User: The target is a Toprim domain-containing protein: MLAANDLLRLINRLVVEQPLIIVEGKKDEASLKTLGLSNIVTLTKPLYAVVEDAARQAQIVVILTDLDSKGKELYGVLRNGLQRHGIKIDDGLRKFLLRNTPLRQIEGLATFVENLHPSD
The starting binder is an antibody Fv: VH: QVQLQESGPGLVKPSETLSVTCTVSGGSVSSKYVWWGWIRQPPGKGLEWIGSIYNSDIPYYNPSLKSRVTISVDTSKNQFSLKLSSVTAADTAVYYCARTRQPGPGEPPPVLRITFGHWGQGTLVTVSS VL: DIQMTQSPSTLSASVGDSVTITCRASQSINSYLAWYQQKPGKAPKLLIYKASTLQSGVPSRFSGSGSGTEFTLTISSLQPDDFATYYCQQSLTLLLTFGQGTKLEIK

Here is the predicted structure of the unmutated complex.
């Protein structure tokens, strides 16, 4: 019953910290920017290059590829590569979305939040 | 019918904490589906968003101020407050409290797309020795 | 961070004129833009939200248009009460930003 508040609280923690966030494409990036997140990169290069670029600039990374089977595959490749570089992966938001929502496409996150009923 | 009124100290010394309180009448500070905001305006200058709080619980702060800003809610007094620490002359401004606009008939209350439809009259806080 | 830039900074016009004020966003904000009017010594008043939707009680001589990065506020048949400062505000993100304002003065 507290899904909207809990989700906004998790997002607010990321807005405060502004960690590097990896998403698949521009529509995903736009959705996250609506929510106040700003340190976002898209998969415009081979995955090894994305990993190397991230490792040069960040110690903590959030991976928000889509939550369908293809997105989980991308997640696994990115996570393994980043972990080999000693990068911490912050899974809090990804796990919350998987466990508590039907959302599977990150581009829909802002619309999903907009359509939630606040707890009461 | 919702009315907002700011009360503040008028004068604050540099390095101290500025505190402004907004008293809500004709409605509840605990009202669900509402954002409460603080906006300031230095004399002769434009509007600057300081921060907002959703459902009396979840604050968002202007990144340029976030290390110095706290927004809090006192439900027993029907008030919400702004604290801004370590002030300088640059923090001299009129401080406004505000509430998200009233949704139209059949329109869901906003969680995103914050616009402020209700404002207090503002209170000037001067930072001076 | 989404920067909002208004033009012009100051605009002079006469009662009965039509004027247009422009607001530009540093990146696309779709249609999530609001306009406020502020008179000296008073709080801002919401005029328009979602780029083109008039707030209840706002006269129809006010209109808004635009999407993406370019937005306009048009005031037709200016009345004496319309001489004020106007601010745009992006409402796309939860980290809100205002334009720097446009002062509309009587000629």
């Amino acid at each position: 019953m507290l899904a909207a508040n809990d989700l906004l609280r998790l997002i607010n923690r990321l807005v405060v910290e502004q960690p590097l966030i990896i998403v698949e494409g521009k529509k995903d990036e736009a959705s996250l920017k609506t929510l106040g997140l700003s340190n976002i990169v898209t998969l415009t290069k081979p995955l090894y290059a994305v990993v190397e670029d991230a490792a040069r600039q960040a110690q903590i990374v959030v991976i928000l590829t889509d939550l369908d089977s293809k997105g989980k595959e991308l997640y696994g490749v990115l996570r393994n590569g980043l972990q080999r570089h000693g990068i911490k992966i912050d899974d809090g938001l990804r796990k919350f979305l998987l466990r508590n929502t039907p959302l599977r496409q990150i581009e829909g996150l802002a619309t999903f939040v907009e359509n939630l009923h606040p707890s009461d | 019918q919702v009315q907002l009124q700011e009360s503040g100290p008028g004068l604050v010394k540099p390095s101290e904490t500025l505190s402004v309180t907004c008293t809500v009448s004709g409605g509840s500070v605990s009202s669900k589906y509402v954002w409460w905001g603080w906006i300031r305006q230095p004399p002769g200058k434009g509007l600057e968003w300081i921060g907002s709080i959703y459902n009396s619980d979840i604050p968002y702060y202007n990144p340029s101020l976030k290390s110095r800003v706290t927004i809090s809610v006192d439900t027993s007094k029907n008030q919400f407050s702004l604290k801004l620490s370590s002030v300088t002359a640059a923090d001299t401004a009129v401080y406004y409290c505000a509430r998200t606009r009233q949704p139209g008939p059949g329109e869901p209350p906003p969680v995103l797309r914050i616009t402020f439809g209700h404002w207090g009259q503002g209170t000037l806080v001067t930072v001076s020795s | 961070d989404i920067q909002m830039t208004q033009s012009p900074s100051t605009l002079s016009a006469s009662v009965g004129d039509s004027v247009t004020i422009t607001c530009r966003a540093s990146q696309s904000i779709n249609s999530y833009l609001a306009w406020y009017q502020q008179k000296p010594g008073k709080a801002p008043k919401l005029l328009i939200y979602k780029a083109s939707t008039l707030q209840s009680g706002v006269p129809s001589r006010f209109s808004g248009s635009g999407s993406g990065t370019e937005f306009t506020l048009t005031i037709s048949s200016l009345q004496p009460d319309d001489f004020a400062t106007y601010y745009c505000q992006q409402s796309l993100t939860l980290l809100l930003t205002f334009g720097q304002g446009t002062k509309l003065e009587i000629k």
How does it sit on the target?

Advisor: None of these binders has been made or assayed, so structures and outcomes alike are predictions. Numbering is sequential along each chain; H: and L: mark heavy and light residues, and target residues have no prefix.

CDR-H2 lies along the target's N-terminal helix. H:I58 nestles among N5, L8, R9 and N12, H:D57 forms a salt bridge with R9, and the H:P59 backbone hydrogen-bonds to N12. In CDR-H3, H:L112 rests against L35, A110, V113 and E114, while H:R113 pairs with E114. CDR-L3 meets K33 through G36, and CDR-H1 reaches the tail at P118 and D120.

User: Is L:T93S expected to keep, gain or lose binding?

Advisor: It is likely to gain binding, and becomes the running best. In CDR-L3, threonine touches K33 and T34, whereas serine touches only T34. Shedding a methyl group may let the loop settle more comfortably, though the contacts alone don't explain the gain.

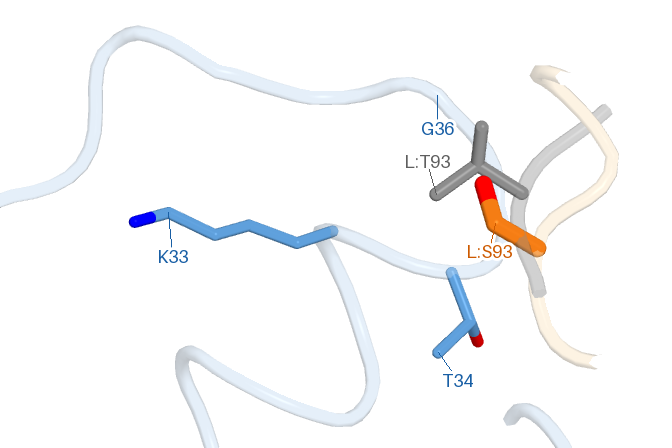
L:T93S beside K33, T34 and G36, with the old side chain gray, the new one orange and target residues blue. These views use one predicted model apiece and draw its polar contacts as dashes; the text counts only contacts that most of the models share.

User: Does H:D57N/H:R113F hold onto the target as well as the running best?

Advisor: No, it is predicted to hold less well. The salt bridges to R9 and E114 both disappear, and the binder adopts another pose, with H:N57 against P118 and H:F113 against V15, L35 and G36. The charges may help orient the binder, but neither substitution can be blamed alone.

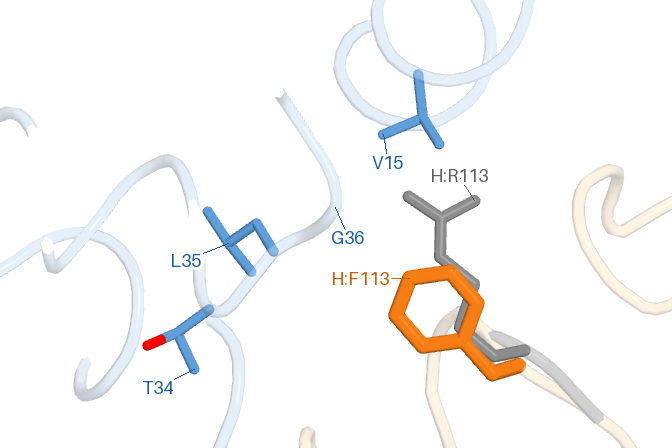
H:R113F near V15, T34, L35 and G36, with the old binder laid onto the new pose.

User: Would H:V111P strengthen the grip?

Advisor: No, it greatly weakens the predicted grip. This CDR-H3 valine touches A4, while proline meets V113 and E114 instead. Proline's rigid backbone may draw the loop away from the N-terminal helix.

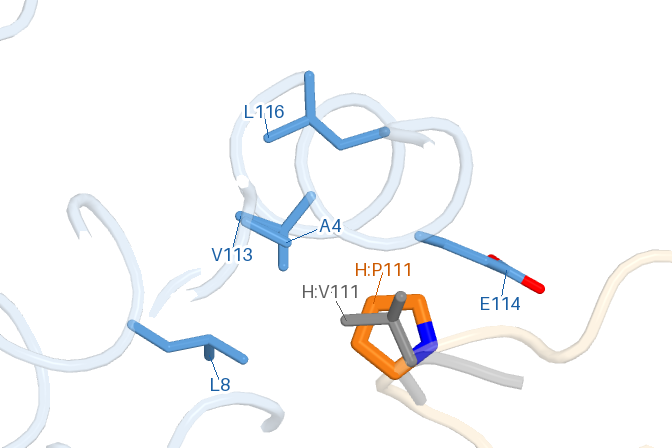
H:V111P with A4, L8, V113, E114 and L116.

User: Briefly: L:L92I and binding?

Advisor: It sharply impairs predicted binding. Either side chain touches T34 from CDR-L3, but the H:P59 backbone loses its hydrogen bond to N12. Branching closer to the backbone may disturb the fit well beyond this loop.

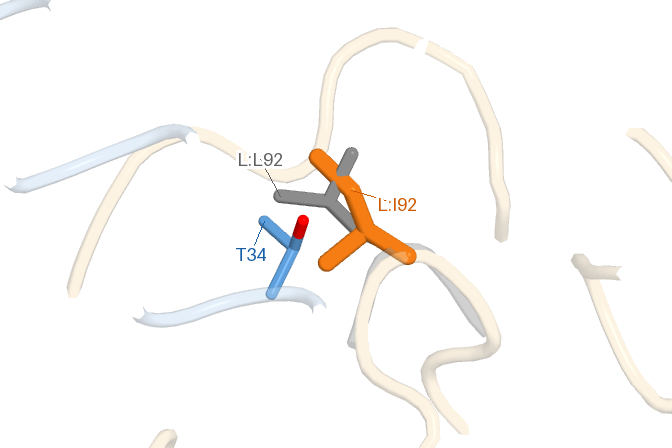
L:L92I beside T34.

User: Is H:I58T worth pursuing for binding?

Advisor: No, it is expected to bind far worse. Isoleucine lies against L8, R9 and N12, and smaller, polar threonine would plausibly cover that helix face poorly. The mutant cannot be placed reliably, so its contacts are unknown.

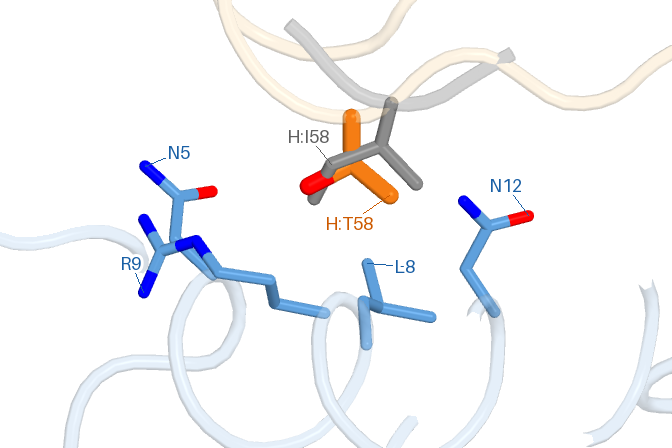
H:I58T with N5, L8, R9 and N12.

User: Should H:R113H keep, gain or lose binding?

Advisor: It is likely to lose a great deal. Histidine still touches E114 but forms no salt bridge, probably because it is shorter and mostly uncharged. A new bridge between H:K32 and D120 apparently cannot compensate.

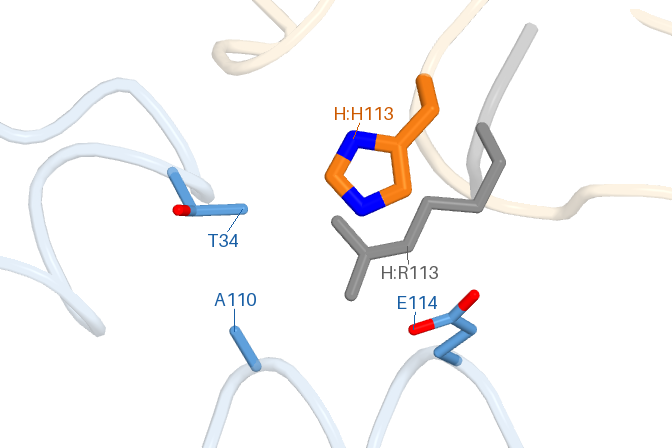
H:R113H near T34, A110 and E114.

User: Does H:Y60F still hold on as well?

Advisor: Yes, and even better in the predictions, so it joins L:S93 in the running best. This CDR-H2 ring keeps its contact with N12 and exchanges V15 for L8. Without the hydroxyl, it may sit more easily against that nonpolar leucine.

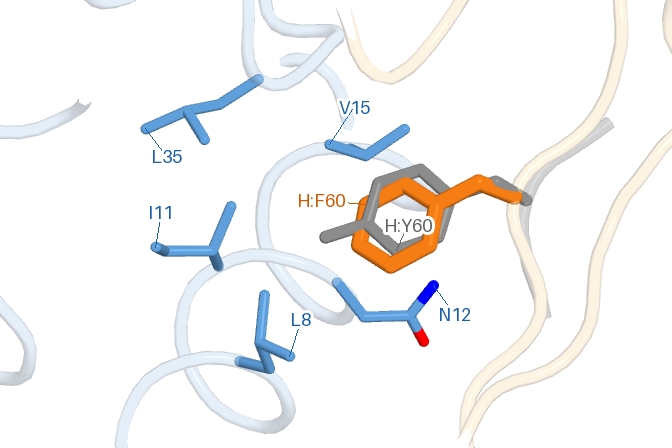
H:Y60F among L8, I11, N12, V15 and L35.

User: With H:F60 in place, would H:V111P strengthen the grip?

Advisor: No, the modelled grip is again much weaker. Valine here touches A4, L8 and V113, while proline reaches only V113 and E114. The pose shifts and L:S93 leaves T34. In both backgrounds, proline gives up this position's contact with the N-terminal helix.

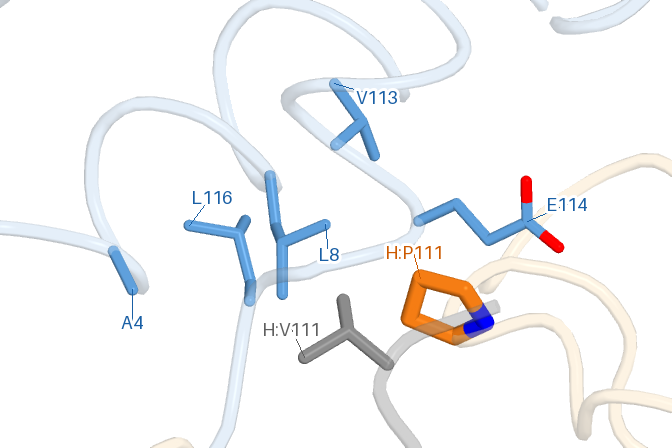
H:V111P beside A4, L8, V113, E114 and L116.

User: In short, what does L:Y32D do to binding?

Advisor: It impairs predicted binding. The CDR-L1 tyrosine leans on E114 and hydrogen-bonds to it, whereas aspartate makes no lasting contact. It is shorter, and E114 may repel its charge. H:R113 also loses its packing against E114, and L:L92 its contact with T34.

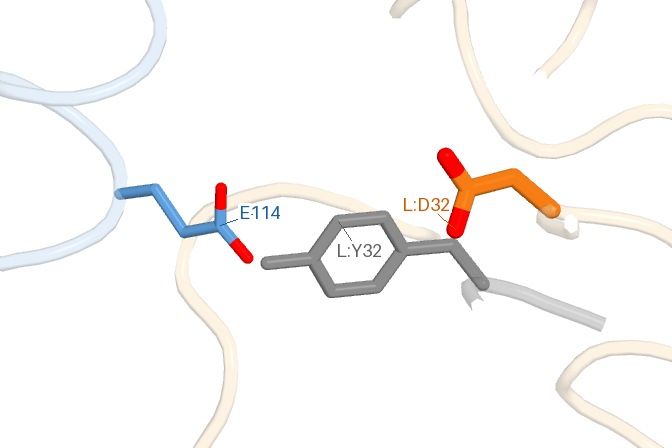
L:Y32D beside E114.

User: Is H:I58L/L:S31K worth pursuing?

Advisor: No, it is predicted to bind far worse. H:L58 retains N5, L8 and R9 but misses N12, and neither residue at L:31 in CDR-L1 steadily touches the target. The pose shifts, and H:R113 gains a hydrogen bond to the T34 backbone. Meanwhile, H:P59 loses its bond to N12, H:N55 its packing against N5, and H:V111 its contact with A4. Leucine's different shape is a plausible cause, but the two effects cannot be separated.

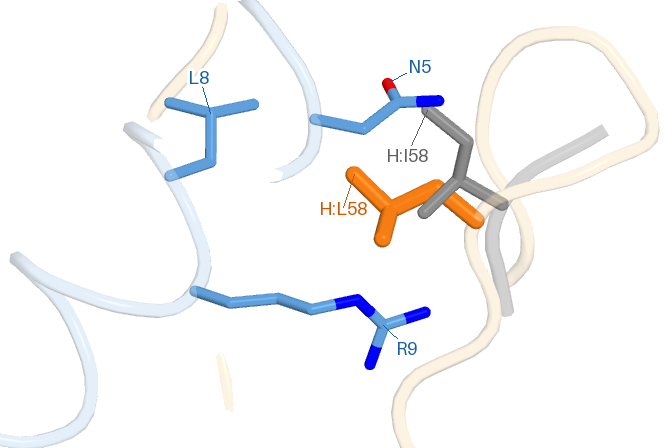
H:I58L near N5, L8 and R9, with the old binder laid onto the new pose.

User: Is H:Y33S/H:N55S expected to keep, gain or lose binding?

Advisor: It is likely to gain binding, and both substitutions enter the running best. In CDR-H1, H:Y33 touches P118 and S119 and hydrogen-bonds to D120, while serine keeps only P118. In CDR-H2, H:N55 packs against N5 and hydrogen-bonds to it, while serine merely grazes it. These reduced contacts don't explain the gain, though a smaller residue might accommodate the tail better.

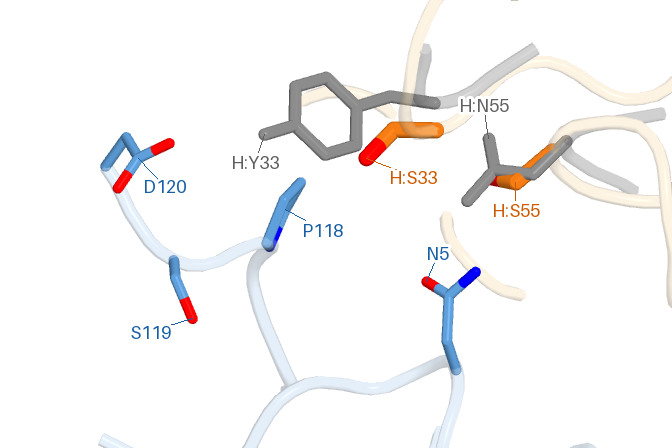
H:Y33S/H:N55S with N5, P118, S119 and D120.

User: Does the reversion H:S55N hold on as well as before?

Advisor: Yes, about as well by prediction, and the running best keeps H:S55. Asparagine restores its hydrogen bond to N5, and H:D57 gains one too, but these may do little more than replace bonds to water. This points to H:Y33S as the source of the preceding gain.

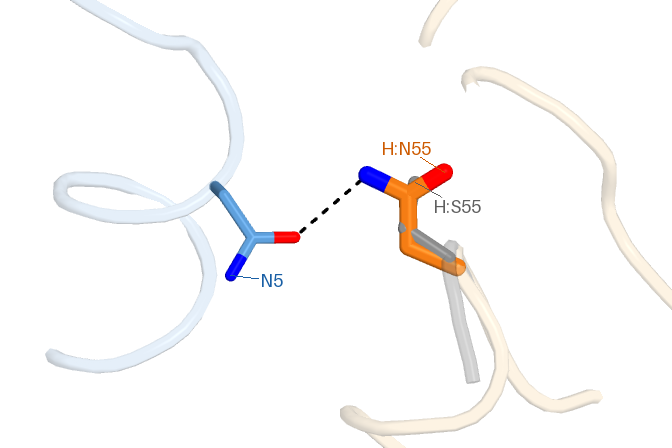
H:S55N beside N5.

User: Would L:L92F strengthen the grip?

Advisor: No, it weakens the computed grip. Phenylalanine still touches T34, while H:K66 gains a hydrogen bond to the V16 backbone and L:L95 reaches V15. However, E114 loses its packing with H:R113 and its hydrogen bond from L:Y32, and L:S93 leaves T34. The bulkier ring may push its neighbours out of place.

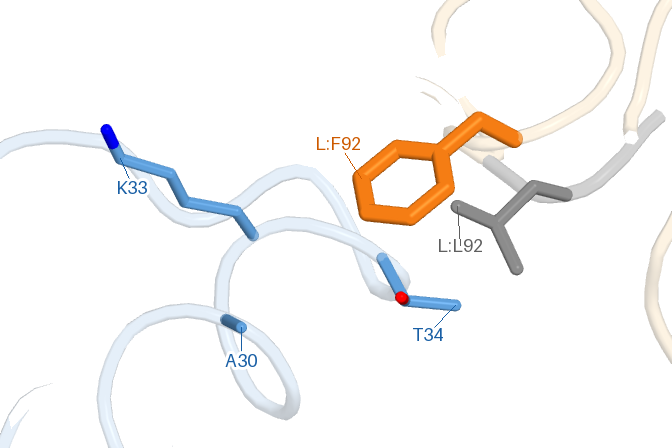
L:L92F near A30, K33 and T34.

User: Briefly: H:F60L and binding?

Advisor: It severely impairs predicted binding. Phenylalanine rests on N12, while the mutant's placement is too uncertain to describe. Since both tyrosine and phenylalanine support a defined interface, a broad aromatic ring probably matters here.

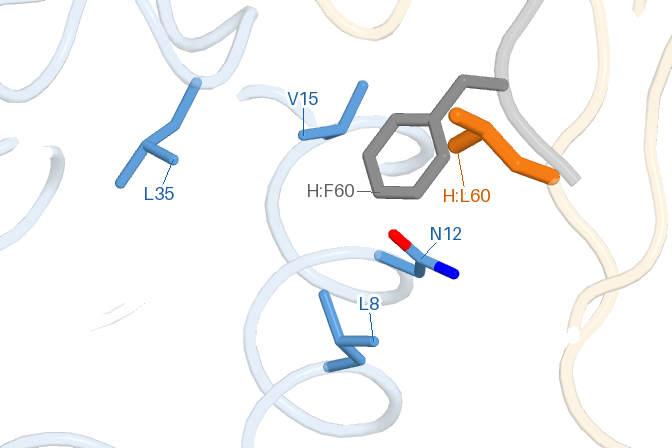
H:F60L with L8, N12, V15 and L35.

User: Is H:R113N worth pursuing for binding?

Advisor: No, it is expected to bind much worse. Asparagine only brushes E114 and the salt bridge is gone, although H:V111 picks up L116. As with histidine, the likely shortfall is in reach and positive charge.

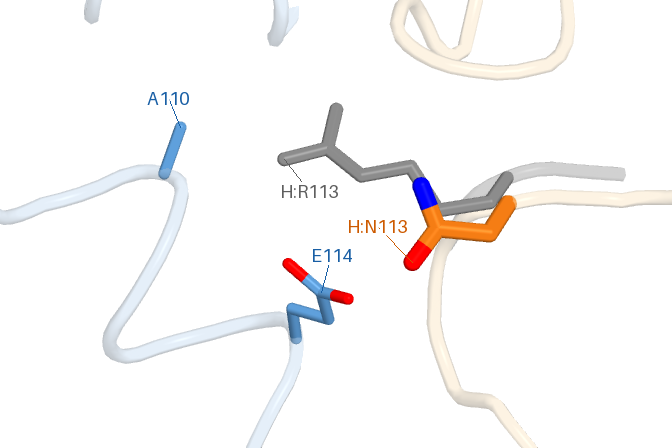
H:R113N near A110 and E114.

User: Which design is best overall?

Advisor: The one carrying H:Y33S/H:N55S/H:Y60F/L:T93S. It is predicted to bind far better than the start, with a confidently modelled interface.

Its sequence is: VH: QVQLQESGPGLVKPSETLSVTCTVSGGSVSSKSVWWGWIRQPPGKGLEWIGSIYSSDIPFYNPSLKSRVTISVDTSKNQFSLKLSSVTAADTAVYYCARTRQPGPGEPPPVLRITFGHWGQGTLVTVSS VL: DIQMTQSPSTLSASVGDSVTITCRASQSINSYLAWYQQKPGKAPKLLIYKASTLQSGVPSRFSGSGSGTEFTLTISSLQPDDFATYYCQQSLSLLLTFGQGTKLEIK

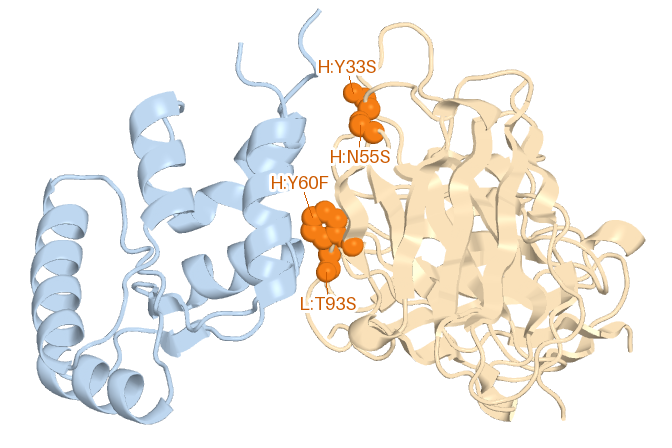
The final complex, with the target pale blue, the binder pale orange and side chains that differ from the start as orange spheres.

User: What does this target want from a binder?

Advisor: Along the N-terminal helix, the predictions favor closely fitting nonpolar side chains: isoleucine at H:58, valine at H:111 and an aromatic ring at H:60, preferably phenylalanine. At E114, they favor a long, positive arginine at H:113 and a hydrogen-bonding tyrosine at L:32. Beside T34 they prefer leucine at L:92 and a small serine at L:93. Serine also suits H:33 by the tail, while H:55 accepts serine or asparagine.

The best design also retains the H:D57 bridge to R9, the H:P59 backbone bond to N12, and H:L112 and L:L94 against L35, though no mutant isolates their contributions.

The predictions argue against removing the charge at H:113, placing an acid at L:32, putting proline at H:111 or threonine at H:58, losing the ring at H:60, and changing the branching or bulk at L:92.